Mutating a minibinder against a nuclear transport factor 2 family protein

The target was a nuclear transport factor 2 family protein from Actinomycetes.

Target sequence: MNDTDLLNGRRFVMISSTASAVDADAPTEFAYEESGGVIWGHYTGDTVIHGRFVGTRDADRIELSYVHLLKSGERASGRSTSRIETAEDGRLRLVEEFQFEGDDATHVSVCAEVVS

Starting binder sequence: MKRKYDLLGLAQKTKDGYRIVLALFEGDVVLEKASAKAKDIEEFKEVLKEIYEKFKEKIKEALKSEEDKEELKIILKELKEFFEKVEKELLQ

Computed backbone of the complex, before any changes:
């Protein structure tokens, strides 16, 4: 998992989460960019109006700082780590562990790559 | 509450030294981005100063516009706080 700029231009949708039920009709979608191991991007969908993230990738590990605005009006931020898995068809999956700021609970989400 | 600008960063001590990444978003667009690696604390202090000044100047230039003035003042405060936190946690 050492491909240069592996995540650049890839898109993912959240397919499961321990933090909430996933809205199958309007799931959270993530757009990743990468250059030289630096990661950034944005997300929206489900309860998220707008989300932003920045971070790093080292091999199959991603570390992010993120912030988003929810439909409830709440703005939340936090840190996350992800591991990259490759499915048999060559598409990527991101297994993310995250904690909301001010909350001790660790949540897990799985995001699957989509082709647009 | 929806904000037009978001400032996000990550700074770490690594096995090979130090690294930092910082990005300023205007909506979904990255208005300014910087990253650097440093082999030791002295080099890291230099890159922190360079990146801080780069982002400060970018934000101050945007502050010349009256439209986003109050939000950009918040962003400038967040910039200062981010670097103060990095200095406290990684340079102490």
């Amino acid at each position: 998992m050492n491909d240069t700029d592996l995540l650049n231009g890839r898109r993912f949708v959240m397919i499961s989460s321990t933090a909430s039920a996933v809205d199958a009709d309007a799931p959270t979608e993530f757009a990743y960019e990468e250059s030289g191991g630096v990661i950034w991007g944005h997300y929206t969908g489900d309860t998220v109006i707008h989300g932003r993230f920045v971070g790093t990738r080292d091999a199959d590990r991603i570390e992010l700082s993120y912030v988003h605005l929810l439909k409830s009006g709440e703005r939340a931020s936090g840190r996350s780590t992800s591991r990259i898995e490759t499915a048999e068809d060559g598409r990527l999956r991101l297994v993310e562990e995250f904690q909301f700021e001010g909350d001790d609970a660790t949540h897990v989400s799985v995001c699957a790559e989509v082709v647009s | 509450m929806k904000r037009k600008y978001d400032l996000l960063g990550l700074a770490q001590k690594t096995k090979d030294g130090y690294r930092i990444v910082l990005a300023l978003f205007e909506g979904d667009v990255v208005l300014e981005k910087a990253s650097a690696k440093a082999k030791d604390i002295e080099e890291f202090k230099e890159v922190l100063k360079e990146i801080y000044e780069k982002f400060k100047e970018k934000i101050k230039e945007a502050l010349k516009s009256e439209e986003d003035k109050e939000e950009l003042k918040i962003i400038l405060k967040e910039l200062k706080e981010f670097f103060e936190k990095v200095e406290k946690e990684l340079l102490q």

Every structure and binding outcome described here came from computation, not from experiment.

The first variant changed Leu8 to Lys and Ser35 to Gln. Leu8, in the binder's first strand, lay against the target's Arg52, Phe53, Val54, Tyr66 and Val67, while Ser35, in the third strand, grazed target Val38. Computed binding went down sharply, and no reliable complex emerged. Placing a charge on that largely hydrophobic patch was the likeliest cause, though the two mutations could not be separated.

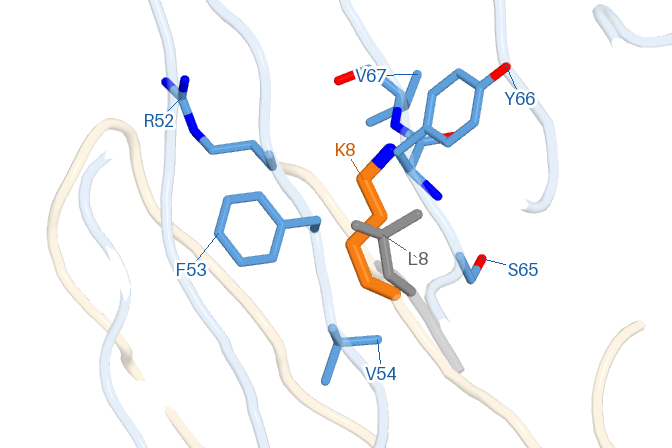
Leu8 to Lys, overlaid on the earlier pose near target Phe53, Val54 and Val67, with the old side chain gray, the new one orange and target residues blue. These views use one predicted model apiece and draw its polar contacts as dashes; only those that persist from model to model count as bonds in the text.

The next variant paired Leu8 to Lys with Arg19 to His, replacing a second-strand residue that touched and hydrogen-bonded to target Thr56. It underperformed the starting design in silico by a wide margin. Its placement was uncertain, but the shared lysine again suggested trouble at position 8.

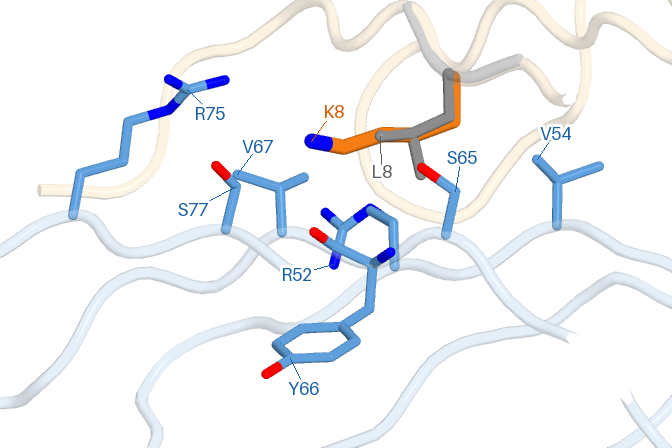
Leu8 to Lys, overlaid on the earlier pose near target Val54, Val67 and Arg75.

Leu8 to Gly was tried with Leu10 to Ile. Leu10, further along the first strand, rested on the target's Glu63 and Arg79. The pair was predicted to weaken binding greatly, leaving no dependable pose. Glycine has no side chain to cover the hydrophobic patch and tends to destabilize strands, and either effect could have mattered.

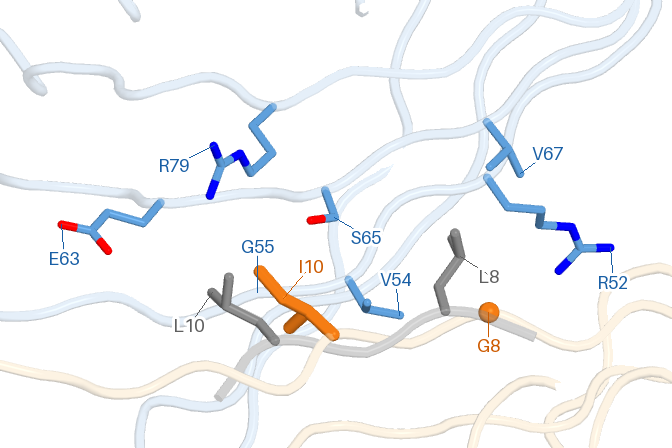
Leu8 to Gly and Leu10 to Ile, with target Val54, Glu63, Val67 and Arg79.

Another variant combined Lys2 to Glu, Arg3 to Ala and Leu8 to Met. In the binder's opening loop, Lys2 brushed target Leu69, and Arg3 leaned on target Arg75 despite their like charges. The combination was predicted to be strongly deleterious, and its contacts could not be trusted. Flexible methionine may have fitted less well than branched leucine, or the loop changes may have contributed.

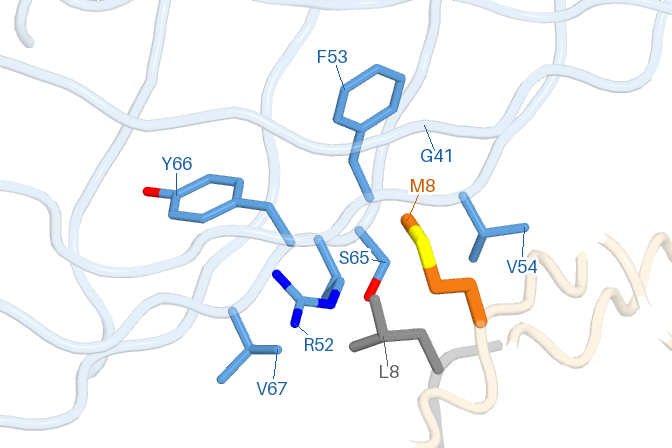
Leu8 to Met, overlaid on the earlier pose near target Phe53, Val54 and Tyr66.

Gly9 to Arg and Gln12 to Trp both altered the first strand. Gly9 had lightly touched the target's Val54 and Ser65, and Gln12 had hydrogen-bonded to its Glu63. Computed binding fell steeply. There was no reliable structure to inspect, but two bulkier side chains could have crowded a strand lying close to the target.

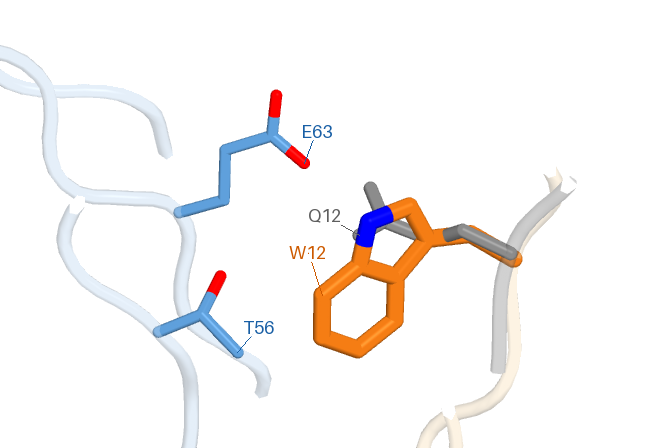
Gln12 to Trp, overlaid on the earlier pose near target Thr56 and Glu63.

Next came Leu8 to Ala, Ala23 to Ser and Lys60 to Glu. Ala23, in the second strand, shared target Val54 with Leu8, while Lys60, in the first helix, had no lasting contact. This variant heavily underperformed in silico and found no convincing placement. Shrinking one partner of Val54 and making another polar probably eroded the hydrophobic contact.

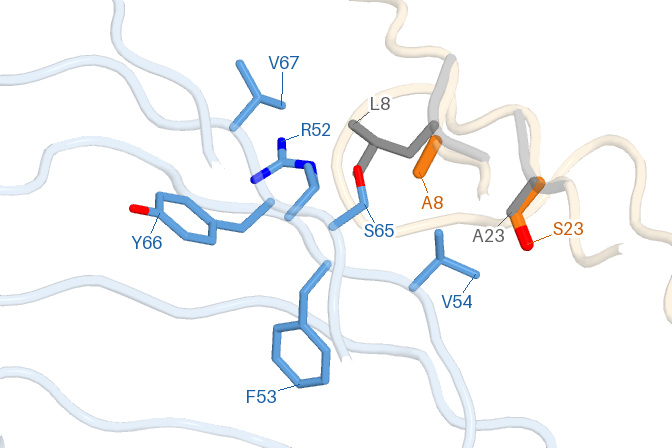
Leu8 to Ala and Ala23 to Ser, overlaid on the earlier pose near target Val54 and Val67.

Lys2 to Glu was then combined with Glu32 to Gly and Val86 to Ala. Lys2 had only grazed target Leu69, and neither Glu32 in the third strand nor Val86 in the second helix touched the target consistently. The variant outperformed the starting design in silico and became the best design so far, with all three mutations carried forward.

Glu2 now rested against target Leu69, and binder Val21 reached target Thr56. Binder Asp6 stopped packing against target Arg52 but paired with its charge. An acidic residue at position 2 might have suited a surface bearing Arg52 and Arg75, though no single mutation could be credited.

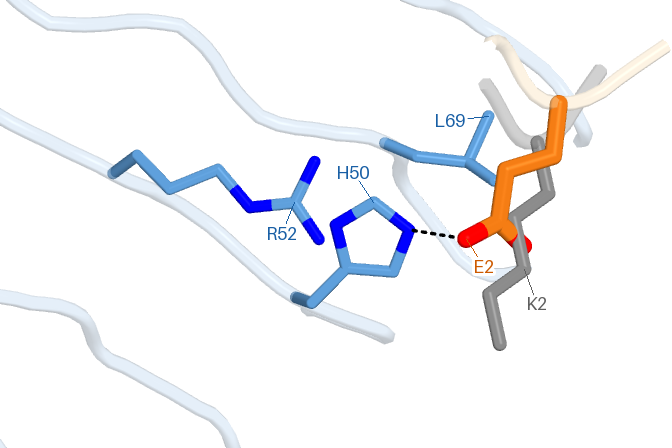
Lys2 to Glu, with target His50, Arg52 and Leu69.

On that background came Leu8 to Ile and Arg19 to Lys. Leu8 still covered the patch around target Val54, and Arg19 lay against target Thr56. The pair was predicted to be neutral and was not kept. Ile8 contacted the target's Arg52, Val54, Ser65 and Val67, and Lys19 hydrogen-bonded to Thr56, while binder Val21 lost its packing against target Val38 and Thr56. A branched hydrophobic residue of leucine's size apparently served well enough.

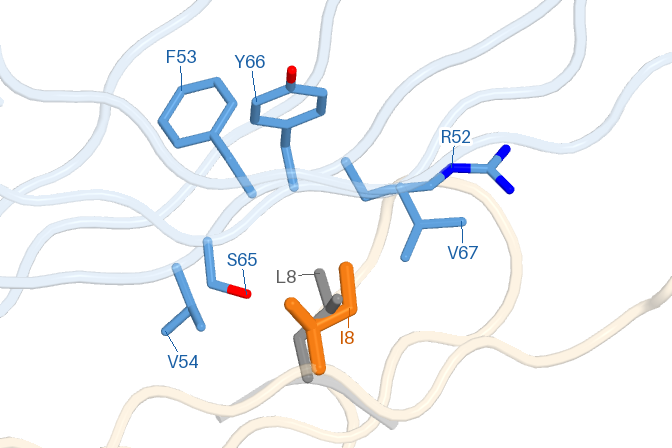
Leu8 to Ile, with target Arg52, Val54, Ser65 and Val67.

Leu10 to Ile was next paired with Phe25 to Asn. Leu10 touched the target's Gly55, Glu63 and Arg79, and Phe25, in the second strand, covered its Arg52 and Phe53. Computed binding dropped far below that of the best design so far, with no trustworthy pose. Losing the aromatic ring was a plausible cause, but isoleucine, which branches nearer the backbone, might also have fitted position 10 poorly.

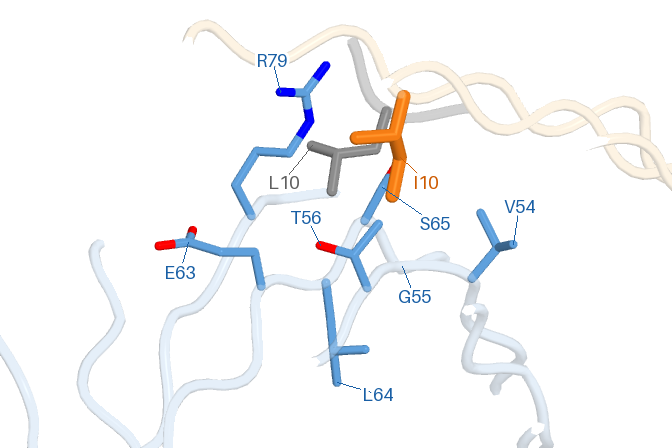
Leu10 to Ile, overlaid on the earlier pose near target Gly55, Glu63 and Arg79.

The following variant carried Gly9 to Leu, Leu10 to Gln and Arg19 to Tyr. The backbone of Gly9 hydrogen-bonded to target Ser65, next to the Leu10 contacts, and Arg19 touched target Thr56. These mutations were predicted to weaken binding severely, and the complex was poorly defined. Added bulk at position 9 and polarity at position 10 may have unseated the first strand.

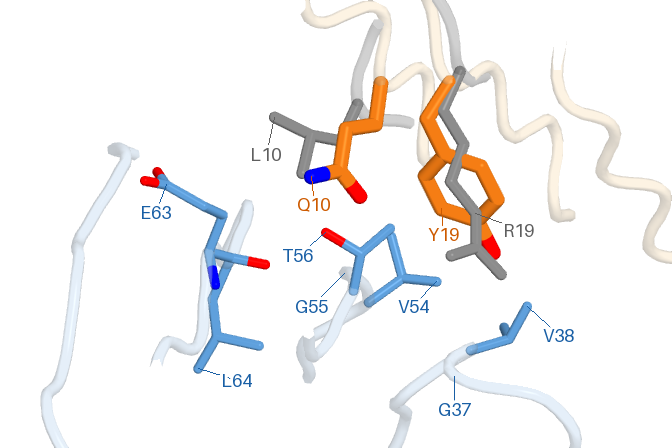
Leu10 to Gln and Arg19 to Tyr, overlaid on the earlier pose near target Val38, Thr56 and Glu63.

Glu2 to Lys, Arg19 to Tyr and Phe25 to Arg replaced residues that touched, respectively, the target's Leu69, its Thr56, and its Arg52 and Phe53. The set was predicted to be highly deleterious. No dependable contacts emerged, but an arginine at position 25 would be expected to trade aromatic packing for repulsion from target Arg52.

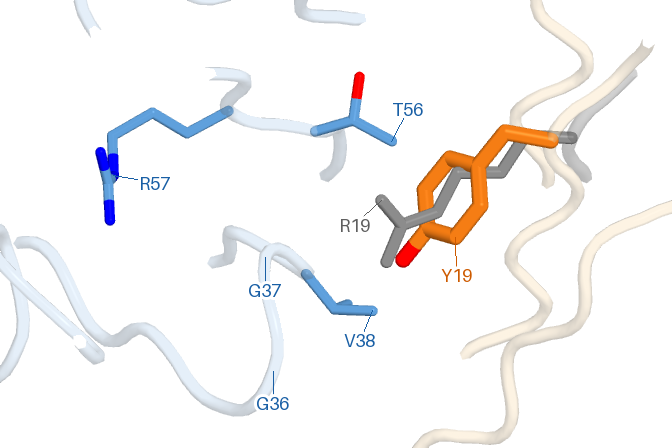
Arg19 to Tyr, overlaid on the earlier pose near target Val38, Thr56 and Arg57.

Glu2 to Lys was also tried with Asp6 to Gln and Leu8 to Lys. Asp6, in the first strand, formed salt bridges with the target's Arg52 and Arg75 and, like Leu8, touched its Val67. Computed binding went far down, and the binder had no clear placement. All three mutations made it more positive near an arginine-bearing surface, which probably compounded the loss of leucine.

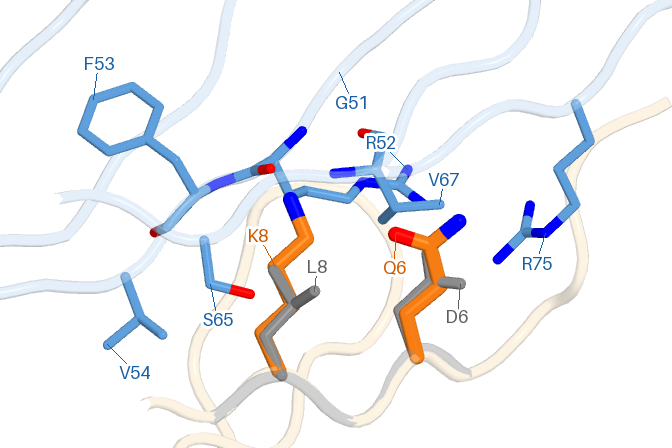
Leu8 to Lys and Asp6 to Gln, overlaid on the earlier pose near target Arg52, Val54 and Arg75.

Val29 to Glu, in the third strand, and Phe82 to Ile, in the second helix, changed two residues without regular target contacts. They were predicted to strengthen binding, and both were carried forward in the new best design so far.

Neither new side chain engaged the target steadily. Elsewhere, binder Gln12 settled against target Thr56, and binder Glu89 formed a salt bridge with target Arg79, although binder Lys85 also approached that positive charge. A small shift of the helix was conceivable, but direct contacts at the mutated positions did not explain the gain.

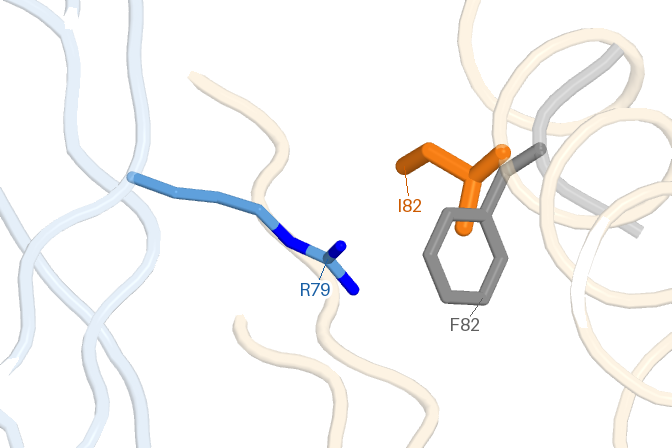
Phe82 to Ile, with target Arg79.

Asp6 to Glu and Leu8 to Asp altered the partner of the target's Arg52 and Arg75 and the leucine on the adjoining hydrophobic patch. The variant markedly underperformed the best design so far in silico. Glu6 kept both salt bridges. Asp8 still touched target Val54 and hydrogen-bonded to target Ser65 and the Tyr66 backbone, but lost the packing against Arg52, Phe53, Tyr66 and Val67. Binder Asp28 also lost its salt bridge to Arg52. The new hydrogen bonds apparently could not repay the cost of burying a charge.

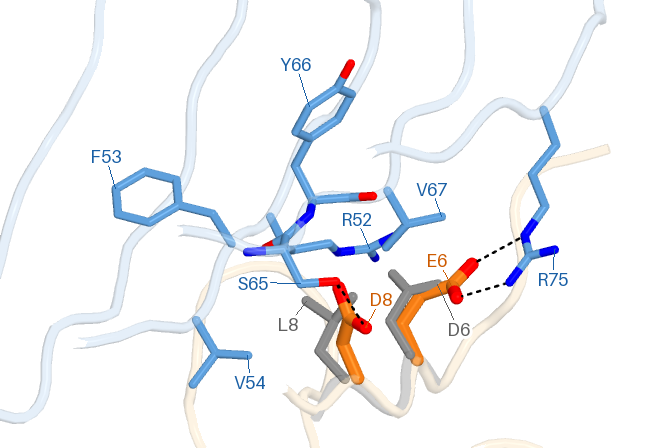
Leu8 to Asp and Asp6 to Glu, with target Arg52, Ser65, Tyr66 and Arg75.

Glu2 to His, Gly9 to Leu and Phe25 to Gln followed. Glu2 by now had no persistent contact, while Gly9 bonded to target Ser65 and Phe25 lay on target Arg52 and Phe53. Computed binding declined drastically, with no credible pose. Crowding at position 9 and loss of the ring at position 25 were both plausible causes, consistent with earlier variants.

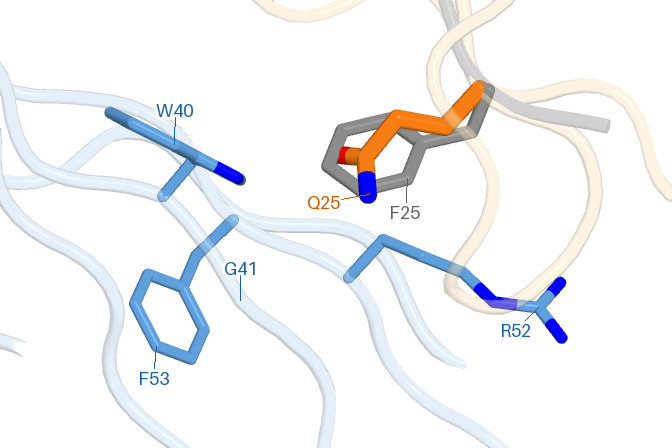
Phe25 to Gln, overlaid on the earlier pose near target Trp40, Arg52 and Phe53.

Gly27 to Lys and Asp28 to Glu changed the loop between the second and third strands. The Gly27 backbone hydrogen-bonded to target Arg52, while Asp28 formed a salt bridge with that arginine and touched target His42. The pair was predicted to be deleterious. Lys27 only skimmed Arg52, and Glu28 kept the His42 contact but lost the salt bridge. Holding the arginine seemed to depend on loop geometry as well as charge.

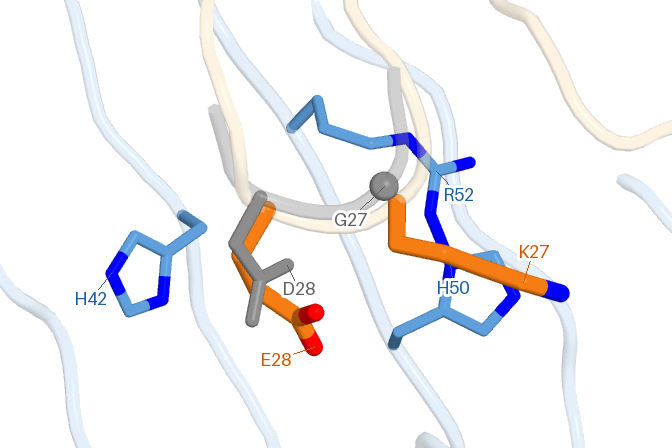
Asp28 to Glu and Gly27 to Lys, with target His42, His50 and Arg52.

Ala11 to His and Glu89 to Asp both lay near target Arg79, which Ala11 brushed from the first strand and Glu89 held in a salt bridge. Computed binding was essentially unchanged, and the mutations were not kept. His11 remained a glancing contact, and the shorter Asp89 lost the bridge. However, binder Lys85 no longer sat close to Arg79, and the strands gained contacts, including a hydrogen bond from binder Arg19 to target Thr56. Those changes may have offset the loss, or the bridge may have mattered little.

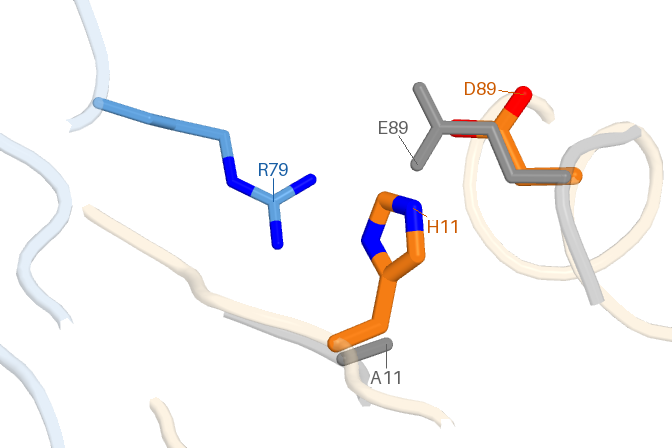
Ala11 to His and Glu89 to Asp, with target Arg79.

Glu2 to His and Asp6 to Gln removed two acidic groups, the first without a steady partner and the second bridging the target's Arg52 and Arg75. This was predicted to weaken binding. His2 touched target His50, and Gln6 lay against target Arg52 and Val67 and hydrogen-bonded to Arg75. Both salt bridges were gone, as was the one from binder Asp28 to Arg52, suggesting that neutral contacts were a poor substitute for charge pairing.

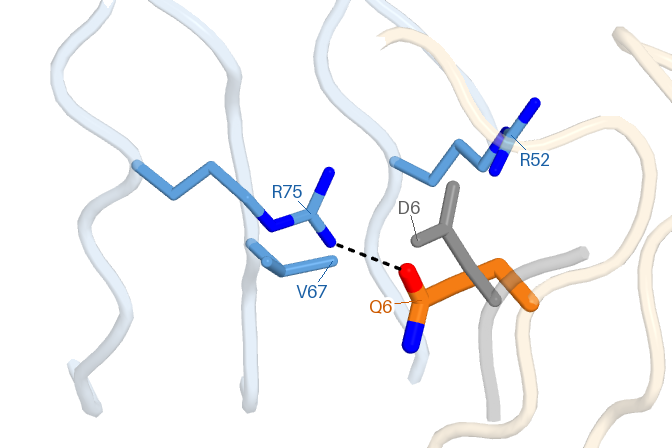
Asp6 to Gln, with target Arg52, Val67 and Arg75.

Leu22 to Glu and Ser35 to Gly changed residues in the second and third strands that made slight contact with target Val54 and Val38, respectively. The variant underperformed in silico. Those light contacts persisted and binder Glu2 gained packing against target His50 and Leu69, but binder Leu10 lost target Gly55, and binder Gln12 lost its packing against Thr56 and its hydrogen bond to Glu63. The mutations may have disturbed the binder's own sheet and so affected the interface indirectly.

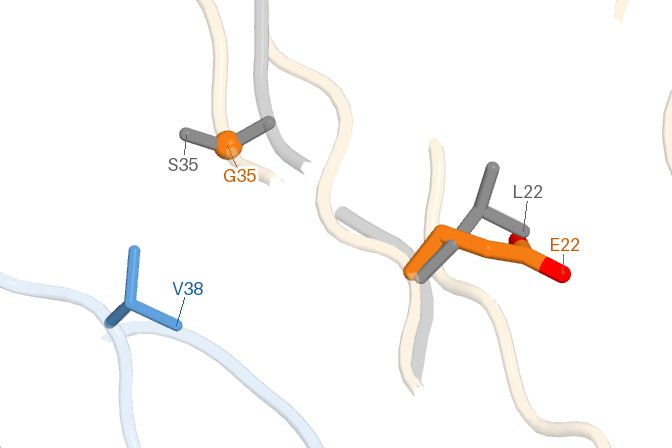
Leu22 to Glu and Ser35 to Gly, with target Val38.

The best design overall carried Lys2 to Glu, Val29 to Glu, Glu32 to Gly, Phe82 to Ile and Val86 to Ala. It far outperformed the starting design in silico, and its interface was predicted with confidence.

Final binder sequence: MERKYDLLGLAQKTKDGYRIVLALFEGDEVLGKASAKAKDIEEFKEVLKEIYEKFKEKIKEALKSEEDKEELKIILKELKEIFEKAEKELLQ

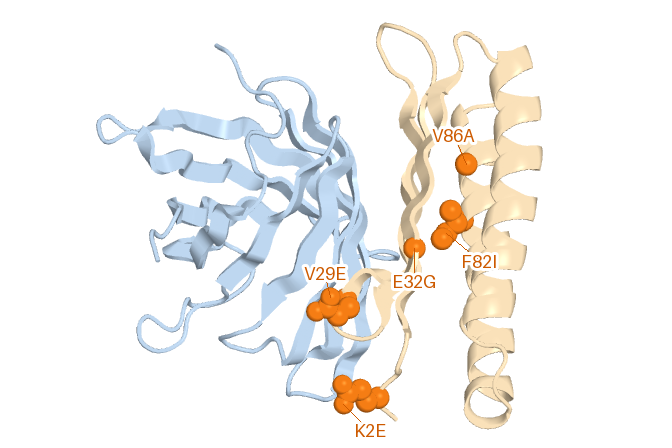
The whole final complex, with the target pale blue, the binder pale orange and side chains that differ from the start as orange spheres.

The predictions favored a binder sheet that laid hydrophobic side chains across the target's strands. Position 8 gave the clearest lesson: leucine or isoleucine suited the patch around target Val54 and Val67, while every variant with a charged residue, a tiny one or methionine there did far worse. Binder Leu10 and Phe25 extended that surface, and Gly9 bonded through its backbone to target Ser65. The predictions favored keeping all three, though each was only changed alongside other residues. Binder Val21 and Ala23 on target Val54, and binder Val30 and Lys33 on target Trp40, added further packing.

Around that center, the predictions favored an acidic residue at binder position 6 facing target Arg52 and Arg75, an intact Gly27 and Asp28 loop holding Arg52, and polar Gln12 beside target Thr56 and Glu63. They disfavored variants that put charge on the hydrophobic patch, crowded position 9 or gave up the salt bridges to Arg52. The predicted gains came from variants that left these central residues in place and changed positions at or beyond the edge of the interface.